Q: The target is a LysR family transcriptional regulator from Gammaproteobacteria.

Target sequence: MDLRRLRAFVAVFETGNMTAAAERCFVTQPSLSSAIKQLEQELGTELFIRHKRGVDLTDSAHQLYPLARQVLAQAEQLPKLFQSRQRRLKLGVANFHDISPSQLAGFLRRAQQAEPRLELSLMDHDAPGWDARITLDVFKRPQDLFLPLWEEDYRLCVPNDHALAEQESVSIAQLDDYPFIECAACEAHQQTLSLLASAGFSVDLVAKATHKTQVRHLVEAGVGISFLPSGVLEGSRVLKAVPLAAPRMFRRIGLCVEADRADSEALSALLAVARQG

Starting minibinder sequence: MSEEVKFRLAFARNEDRSVIYVELENPDKEYEAEADFSDLDEIIDFIRKNLSPEVAEEVIKLAERTYESMKKFKKKKDDEDGSFLYFEYEVN

Predicted starting complex, target first:
């Protein structure tokens, strides 16, 4: 059984035209016609009846067609079967939410370029089954290896036309009595509010939101001001992010893995890229 | 006299950790220490060992003020983002 002849048969069956079938198969019409005749001789039956204006299909052609399609499809899968045997290195990466999307993606892209076999699964911070974490340095346990990747400053986020928007920095005292938006799920806001209260100042809490992206959009709309980490602000053109003069508030983000698993083939690329800096 | 110092204080308070981190950075050298959250005296000792008496006293005042503000902070079990904020001061 010659696959070339089966392809010729399928092309004639589907086009109804010897010339069109020859074009589909990238051969001359006489070559295609010869392949059809050879197949008919092998099977001991006619598959097509040729007319002045085209080709009629026989009952044998209708019987053969679905089987020929199956044989050709299976033959096309054989090379892919051996290509699919190339082993992927599966790696679950749990990342702290609200960190810079561009910094995270850039790091993982560099690792993928260093090891093209990586199959990455990005997971929520609290999801089970991760192999590595992109998290804060202070979450490092004694048994963990931590490699720093980037820092994110918390800055006062205000609308572009806000009174504080044009300052190079703001002091704690300048925050007094401004409408302030609280992020209930963020201890950084609670620590900031506690620092303000200890200095004898308070803010006017006008809204509370669960997610930092909600806080960002409320600031953009002019509902109030808030502190947000730089990763949450990526892509905004309607906010001004003003540094606090003192203290600077920031977090350190890096690759965190269990030290006894640092020799893993799957982690090797991540570790190498993180060590480069 | 000018001893330029960056002083960093971080508090990690969650289910697994209750610590103070401190870092001191001069143009030439960096120093770091870790102590239990209840043990500010270890952090004060670290500051005195690594800085001149005048600069150390100013840094200790900042450390005590920041620590007092964080003592009032009530830990939330499920708030992982806010537990590890660094507070950085520049001192001359």

A: All the structures and outcomes here are a model's predictions, plausible but unchecked by experiment.

Q: The first trial mutates the binder with E23L+M70F+F84Y. E23 forms a salt bridge with target R252, M70 rests against target Q191, and F84 against target V138. Is this likely to make the binder stickier?

A: No, it is predicted to be far less sticky. The model cannot place the variant reliably, so its contacts are unknown. Leucine cannot form the salt bridge, which may matter, but the three mutations cannot be judged separately.

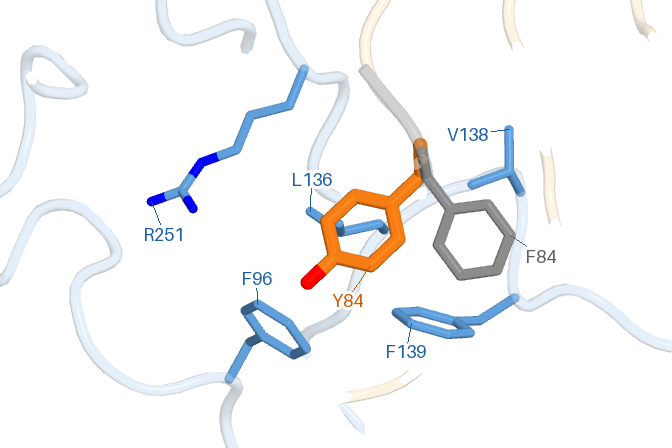
F84Y, laid onto the earlier pose near target V138 and F139, with the old side chain gray, the new one orange and target residues blue. Here and below, any dashes link polar atoms that lie close in one sampled model; the text follows the consensus of the predictions, so the two can differ.

Q: Binder loop residue S83 only grazes target E187 and Q191. Is S83V worth synthesizing if I go by predicted affinity?

A: No, it is predicted to bind worse. Valine nestles against target F96, L136 and E187, and binder Y86 gains a hydrogen bond to target R252. Those gains don't explain the result; perhaps the loop needs serine's flexibility.

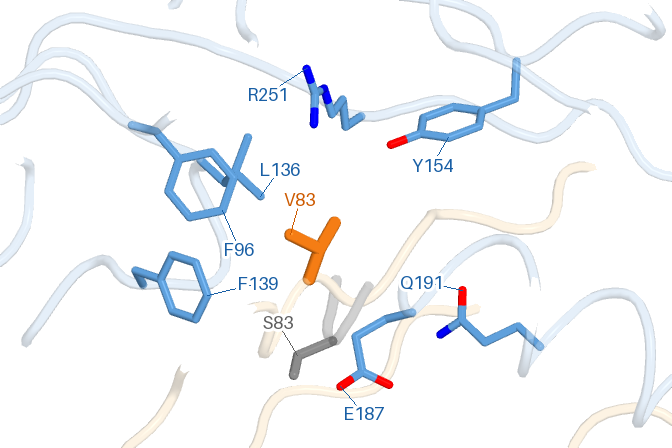
S83V near target F96, L136 and E187.

Q: E23Y alone replaces the glutamate on the binder's second strand that pairs with target R252. Is it expected to weaken binding?

A: Yes, the prediction is that it does, severely, and no dependable pose emerges. A bulky, neutral tyrosine probably cannot stand in for the negative charge, especially with the binder's positive R8 also close to that arginine.

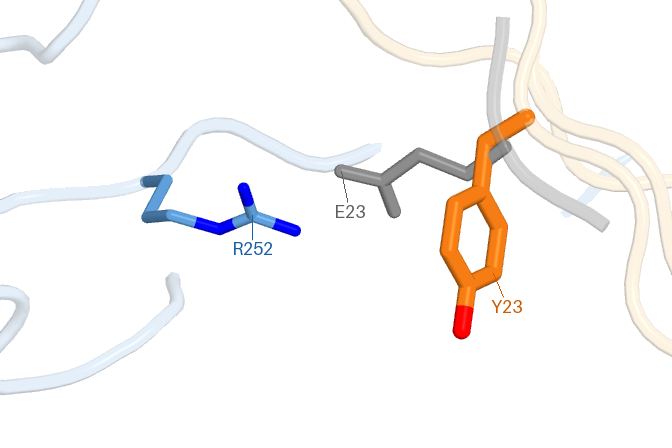
E23Y beside target R252.

Q: Next is L85V+F87Y+Y89F. Binder L85 touches target Y154, A188 and M249, F87 touches target L195 and P247, and Y89 touches target P247. Is this variant predicted to bind less well than the running best, still the starting design?

A: Yes, much less well in the model. The new residues keep those partners and add others, including a hydrogen bond from Y87 to target T192. However, binder S69 and M70 lose their hold on target Q191, S194 and L195. The changes may ease the binder's second helix away, though no single mutation can be blamed.

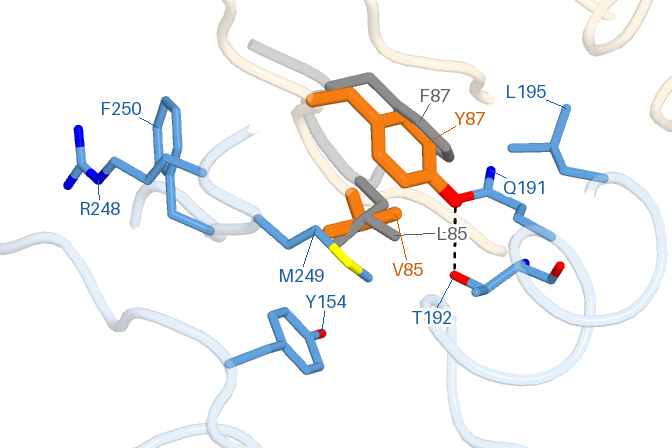
L85V+F87Y among target Y154, T192, L195 and M249.

Q: L85D changes just the binder leucine lying against target Y154, A188 and M249. For predicted binding, is it an upgrade or a downgrade?

A: A large predicted downgrade, leaving the binder's placement uncertain. Aspartate would have to shed its water to enter a mostly nonpolar patch, which probably suits leucine's hydrocarbon much better.

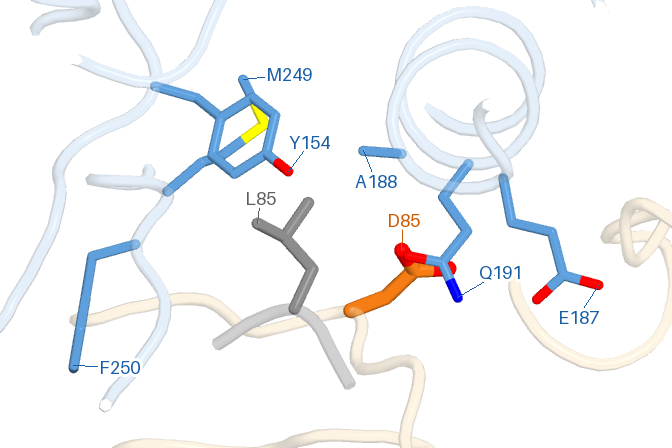
L85D, laid onto the earlier pose near target Y154, A188 and M249.

Q: Y86, on the binder's fourth strand, hydrogen-bonds to target D137, pairs backbones with target F250, and lies against both as well as target V138 and R252. Is Y86W expected to out-bind the running best?

A: Yes, it is predicted to, and it becomes the running best. Tryptophan keeps the D137 hydrogen bond and the backbone pairing, and still lies against F250 and R252. Some contacts lapse, including the one with V138. Its broader ring may cover the phenylalanine and arginine better while still offering a hydrogen bond donor.

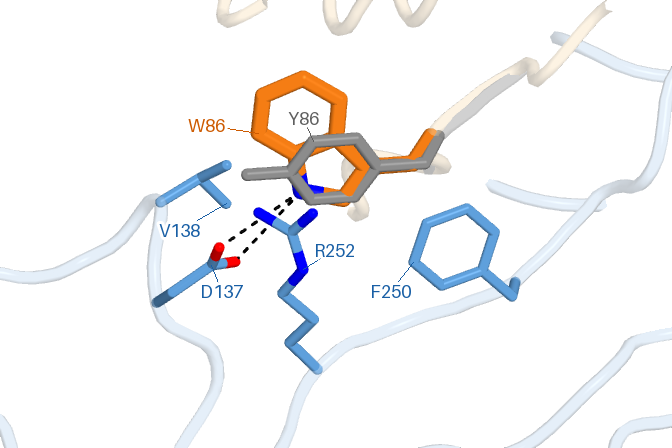
Y86W among target D137, V138, F250 and R252.

Q: With W86 carried forward, the next trial is R8L+F73A+D78L. Binder R8 leans on target F250, near the like charge of target R252. F73 touches target Q190 and S194, and D78 has no lasting contact. Is this likely to make the binder stickier?

A: No, it is expected to be far less sticky, and the model finds no convincing arrangement. Any relief of charge repulsion may be outweighed by losing the packing of R8 or F73, but the mutations' effects cannot be separated.

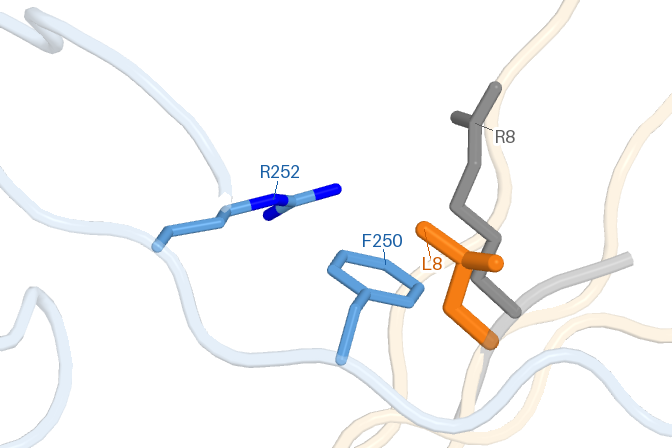
R8L near target F250 and R252.

Q: Y89, on the binder's fourth strand, rests on target P247. Judging by predicted binding, is Y89I worth synthesizing?

A: No, it is expected to bind far worse. Isoleucine still reaches P247, so the contacts don't explain the drop. Flat aromatic rings often stack well on proline, and a branched aliphatic chain may be a poor substitute.

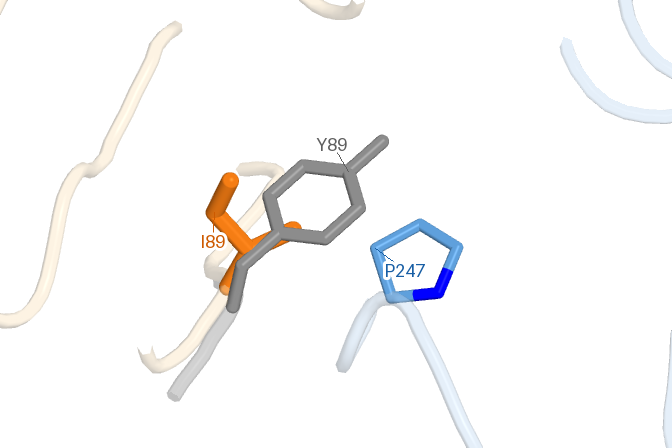
Y89I beside target P247.

Q: Now E23Q+S69H+M70L. Binder E23 has its salt bridge to target R252, S69 makes a backbone hydrogen bond with target S194, and M70 touches target Q191. Does this weaken the modelled binding?

A: Yes, it is expected to. The binder repositions: Q23 only brushes R252, H69 meets target Q190, and L70 hardly reaches it. Binder W86 also loses R252, though new contacts form elsewhere. Removing the charge at position 23 is a plausible cause, consistent with the earlier trials there, but the helix mutations may contribute.

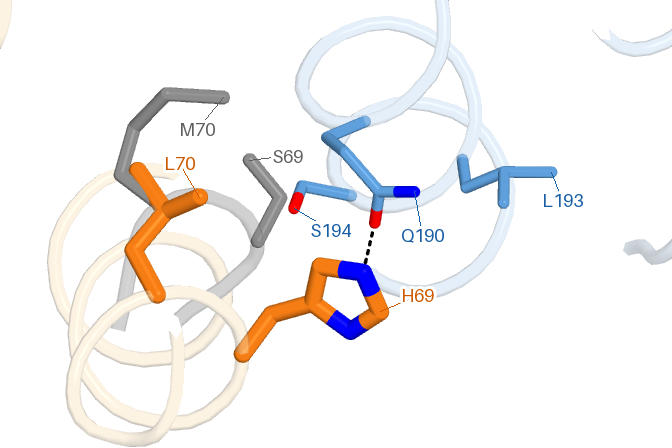
S69H+M70L near target Q190, L193 and S194, with the old binder laid onto the new pose.

Q: Binder F87 sits against target Q191, L195, P247 and M249. Is the F87K variant expected to bind less well than the running best?

A: Yes, far less well by prediction, with no trustworthy pose. This largely hydrophobic hollow probably welcomes a phenyl ring and offers little to compensate for burying lysine's charge.

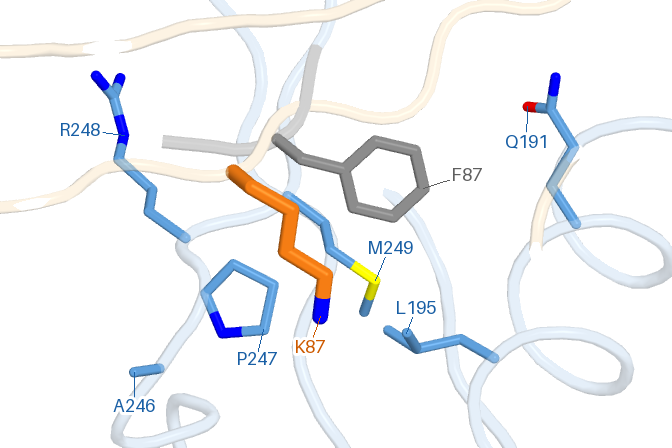
F87K, laid onto the earlier pose near target L195, P247 and M249.

Q: In A12L+M70A+K75E, binder M70 starts out touching target Q191, while A12 and K75 have no consistent partner. Upgrade or downgrade for computed binding?

A: A predicted upgrade, and the new running best. L12, on the first strand, reaches target F139, A70 only skims Q191, and E75 stays clear of the target. The binder settles differently, with R17 hydrogen-bonding to the backbone of target K140, while S69 loses target S194 and F87 loses target L195. The new hydrophobic contact at F139 is an appealing explanation, but no variant isolates it.

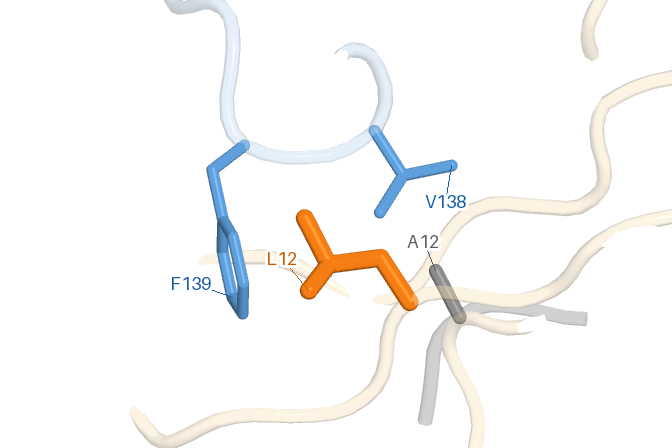
A12L near target V138 and F139.

Q: Building on that design comes R17L+D81Q+S83V. Binder R17 bonds to the backbone of target K140, D81 grazes target F96 and H97, and S83 has no regular contact. As modelled, can this variant out-bind the running best?

A: No, it is predicted to fall short. L17 loses the hydrogen bond, Q81 makes one to the backbone of target A184, and V83 meets target F139. The binder moves, with L12 and F84 both leaving F139 and F84 also leaving target V138. The new contacts may simply displace better ones.

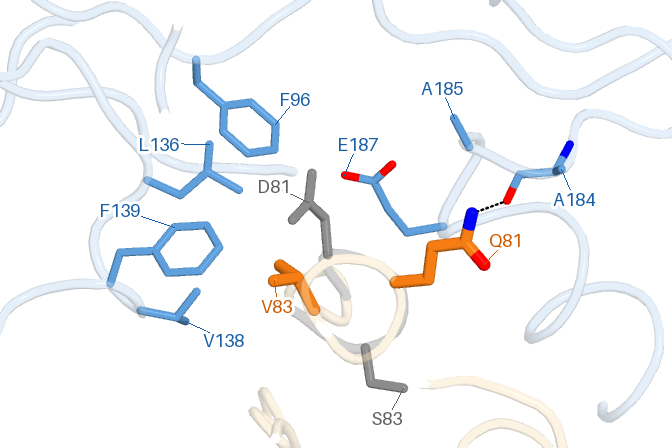
S83V+D81Q near target V138, F139 and A184.

Q: Binder L85 now touches target Y154, E187 and A188. Is L85M likely to make the binder stickier?

A: No, it is predicted to be less sticky. Methionine keeps Y154 and A188 and trades E187 for target M249. As the binder adjusts, F87 regains target L195, but W86 loses target R252. Hydrophobicity alone seems insufficient here; leucine's shape may seat the neighboring strand better.

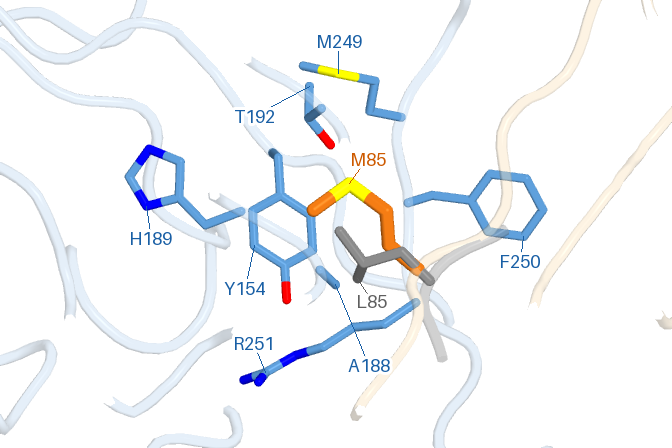
L85M near target Y154, A188 and M249.

Q: Then K6I+L85I+F87L. Binder K6 has no stable contact, L85 touches target Y154, E187 and A188, and F87 touches target Q191, P247 and M249. Does its predicted affinity make it worth synthesizing?

A: No, it is predicted to bind worse. I6 stays off the target, I85 adds M249, and L87 keeps P247 and M249 but loses Q191. Leucine may fill the hollow less completely than phenylalanine, although the other mutations could share responsibility.

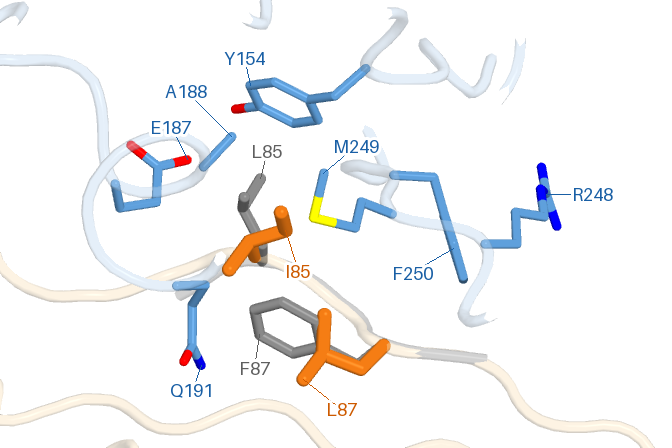
L85I+F87L among target Y154, A188, Q191 and M249.

Q: What about K76S+D79E+Y89W? Binder K76 just brushes target A184, D79 has no persistent partner, and Y89 rests on target P247. Is this predicted to weaken binding?

A: Yes, according to the model. Neither S76 nor E79 holds the target, W89 stays on P247, and binder F87 picks up target L195. The contacts offer no clear explanation, and the tryptophan's effect cannot be separated from the loop changes.

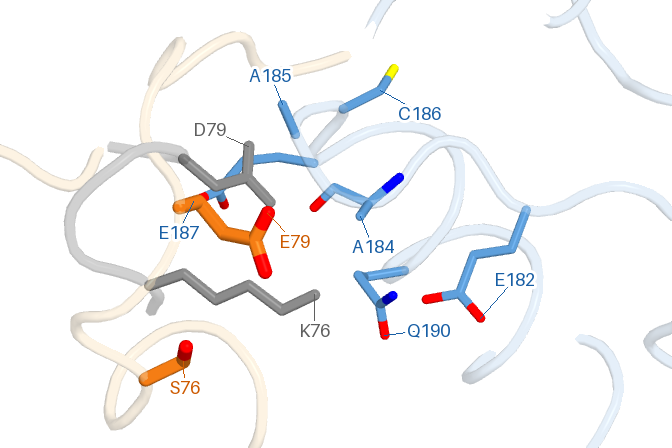
D79E+K76S near target A184, E187 and Q190.

Q: Next is R17L+L85I+F87L. Binder R17 bonds to target K140's backbone, L85 meets target Y154, E187 and A188, and F87 meets target Q191, P247 and M249. Is it expected to bind less well than the running best?

A: Yes, less well in the prediction. I85 and L87 both widen their contacts in a shifted pose, and binder S69 recovers its bond with target S194. But L17 has no partner, and binder F84 leaves target V138 and F139. Both variants containing R17L show those losses, suggesting that this side of the interface matters, though neither isolates the arginine.

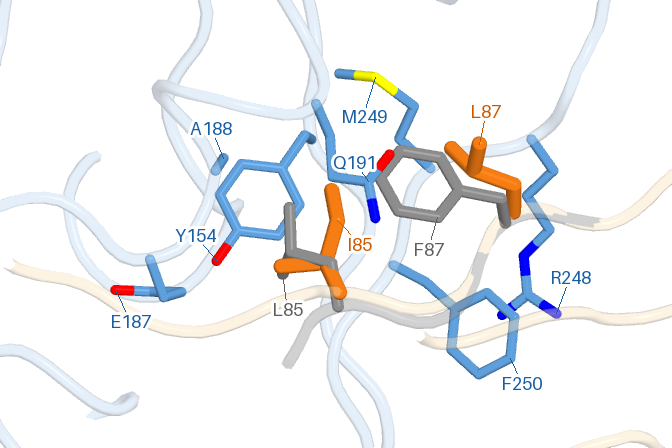
L85I+F87L among target Y154, E187, Q191 and M249.

Q: D81Q alone changes the binder loop residue that lightly touches target F96 and H97. For predicted binding, an upgrade or a downgrade?

A: A large downgrade, as modelled. Glutamine lies against target F139, the binder changes position, and its R17 loses the hydrogen bond to target K140. Aspartate may help set the loop's shape despite making so little contact itself.

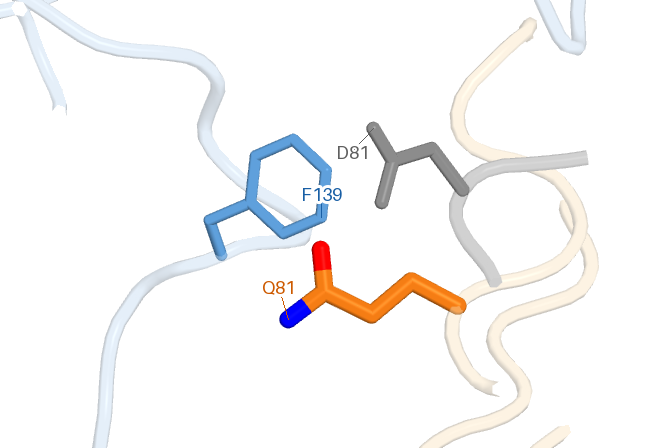
D81Q near target F139, with the old binder laid onto the new pose.

Q: Which design comes out best overall?

A: The one carrying A12L+M70A+K75E+Y86W. It is predicted to bind better than the start, and the model is confident about its interface.

Its sequence: MSEEVKFRLAFLRNEDRSVIYVELENPDKEYEAEADFSDLDEIIDFIRKNLSPEVAEEVIKLAERTYESAKKFKEKKDDEDGSFLWFEYEVN

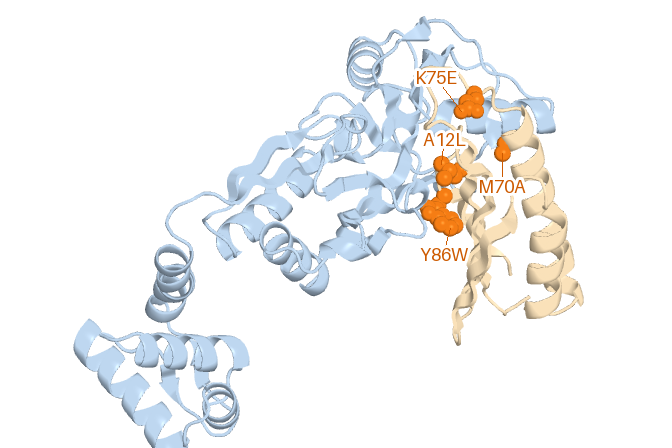
The final complex, with the target pale blue, the binder pale orange and the side chains that differ from the start as orange spheres.

Q: What does this target want from a binder?

A: The predictions favor a binder strand that pairs with the target's, backbone to backbone, through W86 with target F250 and E88 with target R248. Tryptophan is preferred to tyrosine at binder position 86, where it also hydrogen-bonds to target D137. Around it, they favor leucine at 85 against target Y154 and A188, phenylalanine at 87 against target P247 and M249, and tyrosine at 89 on P247.

Binder glutamates meet the target's arginines: E23 with R252, and E88, never varied, with R248. Along target V138 to K140, the best design uses hydrophobic L12 and F84, with hydrogen bonds from Y21 and R17, though none of these was changed alone.

The predictions argue against charges at binder positions 85 and 87, losing the acid at 23, isoleucine at 89, and replacing D81 with glutamine or S83 with valine. Extra contacts alone are a poor guide, since several variants gain them and are still expected to bind worse.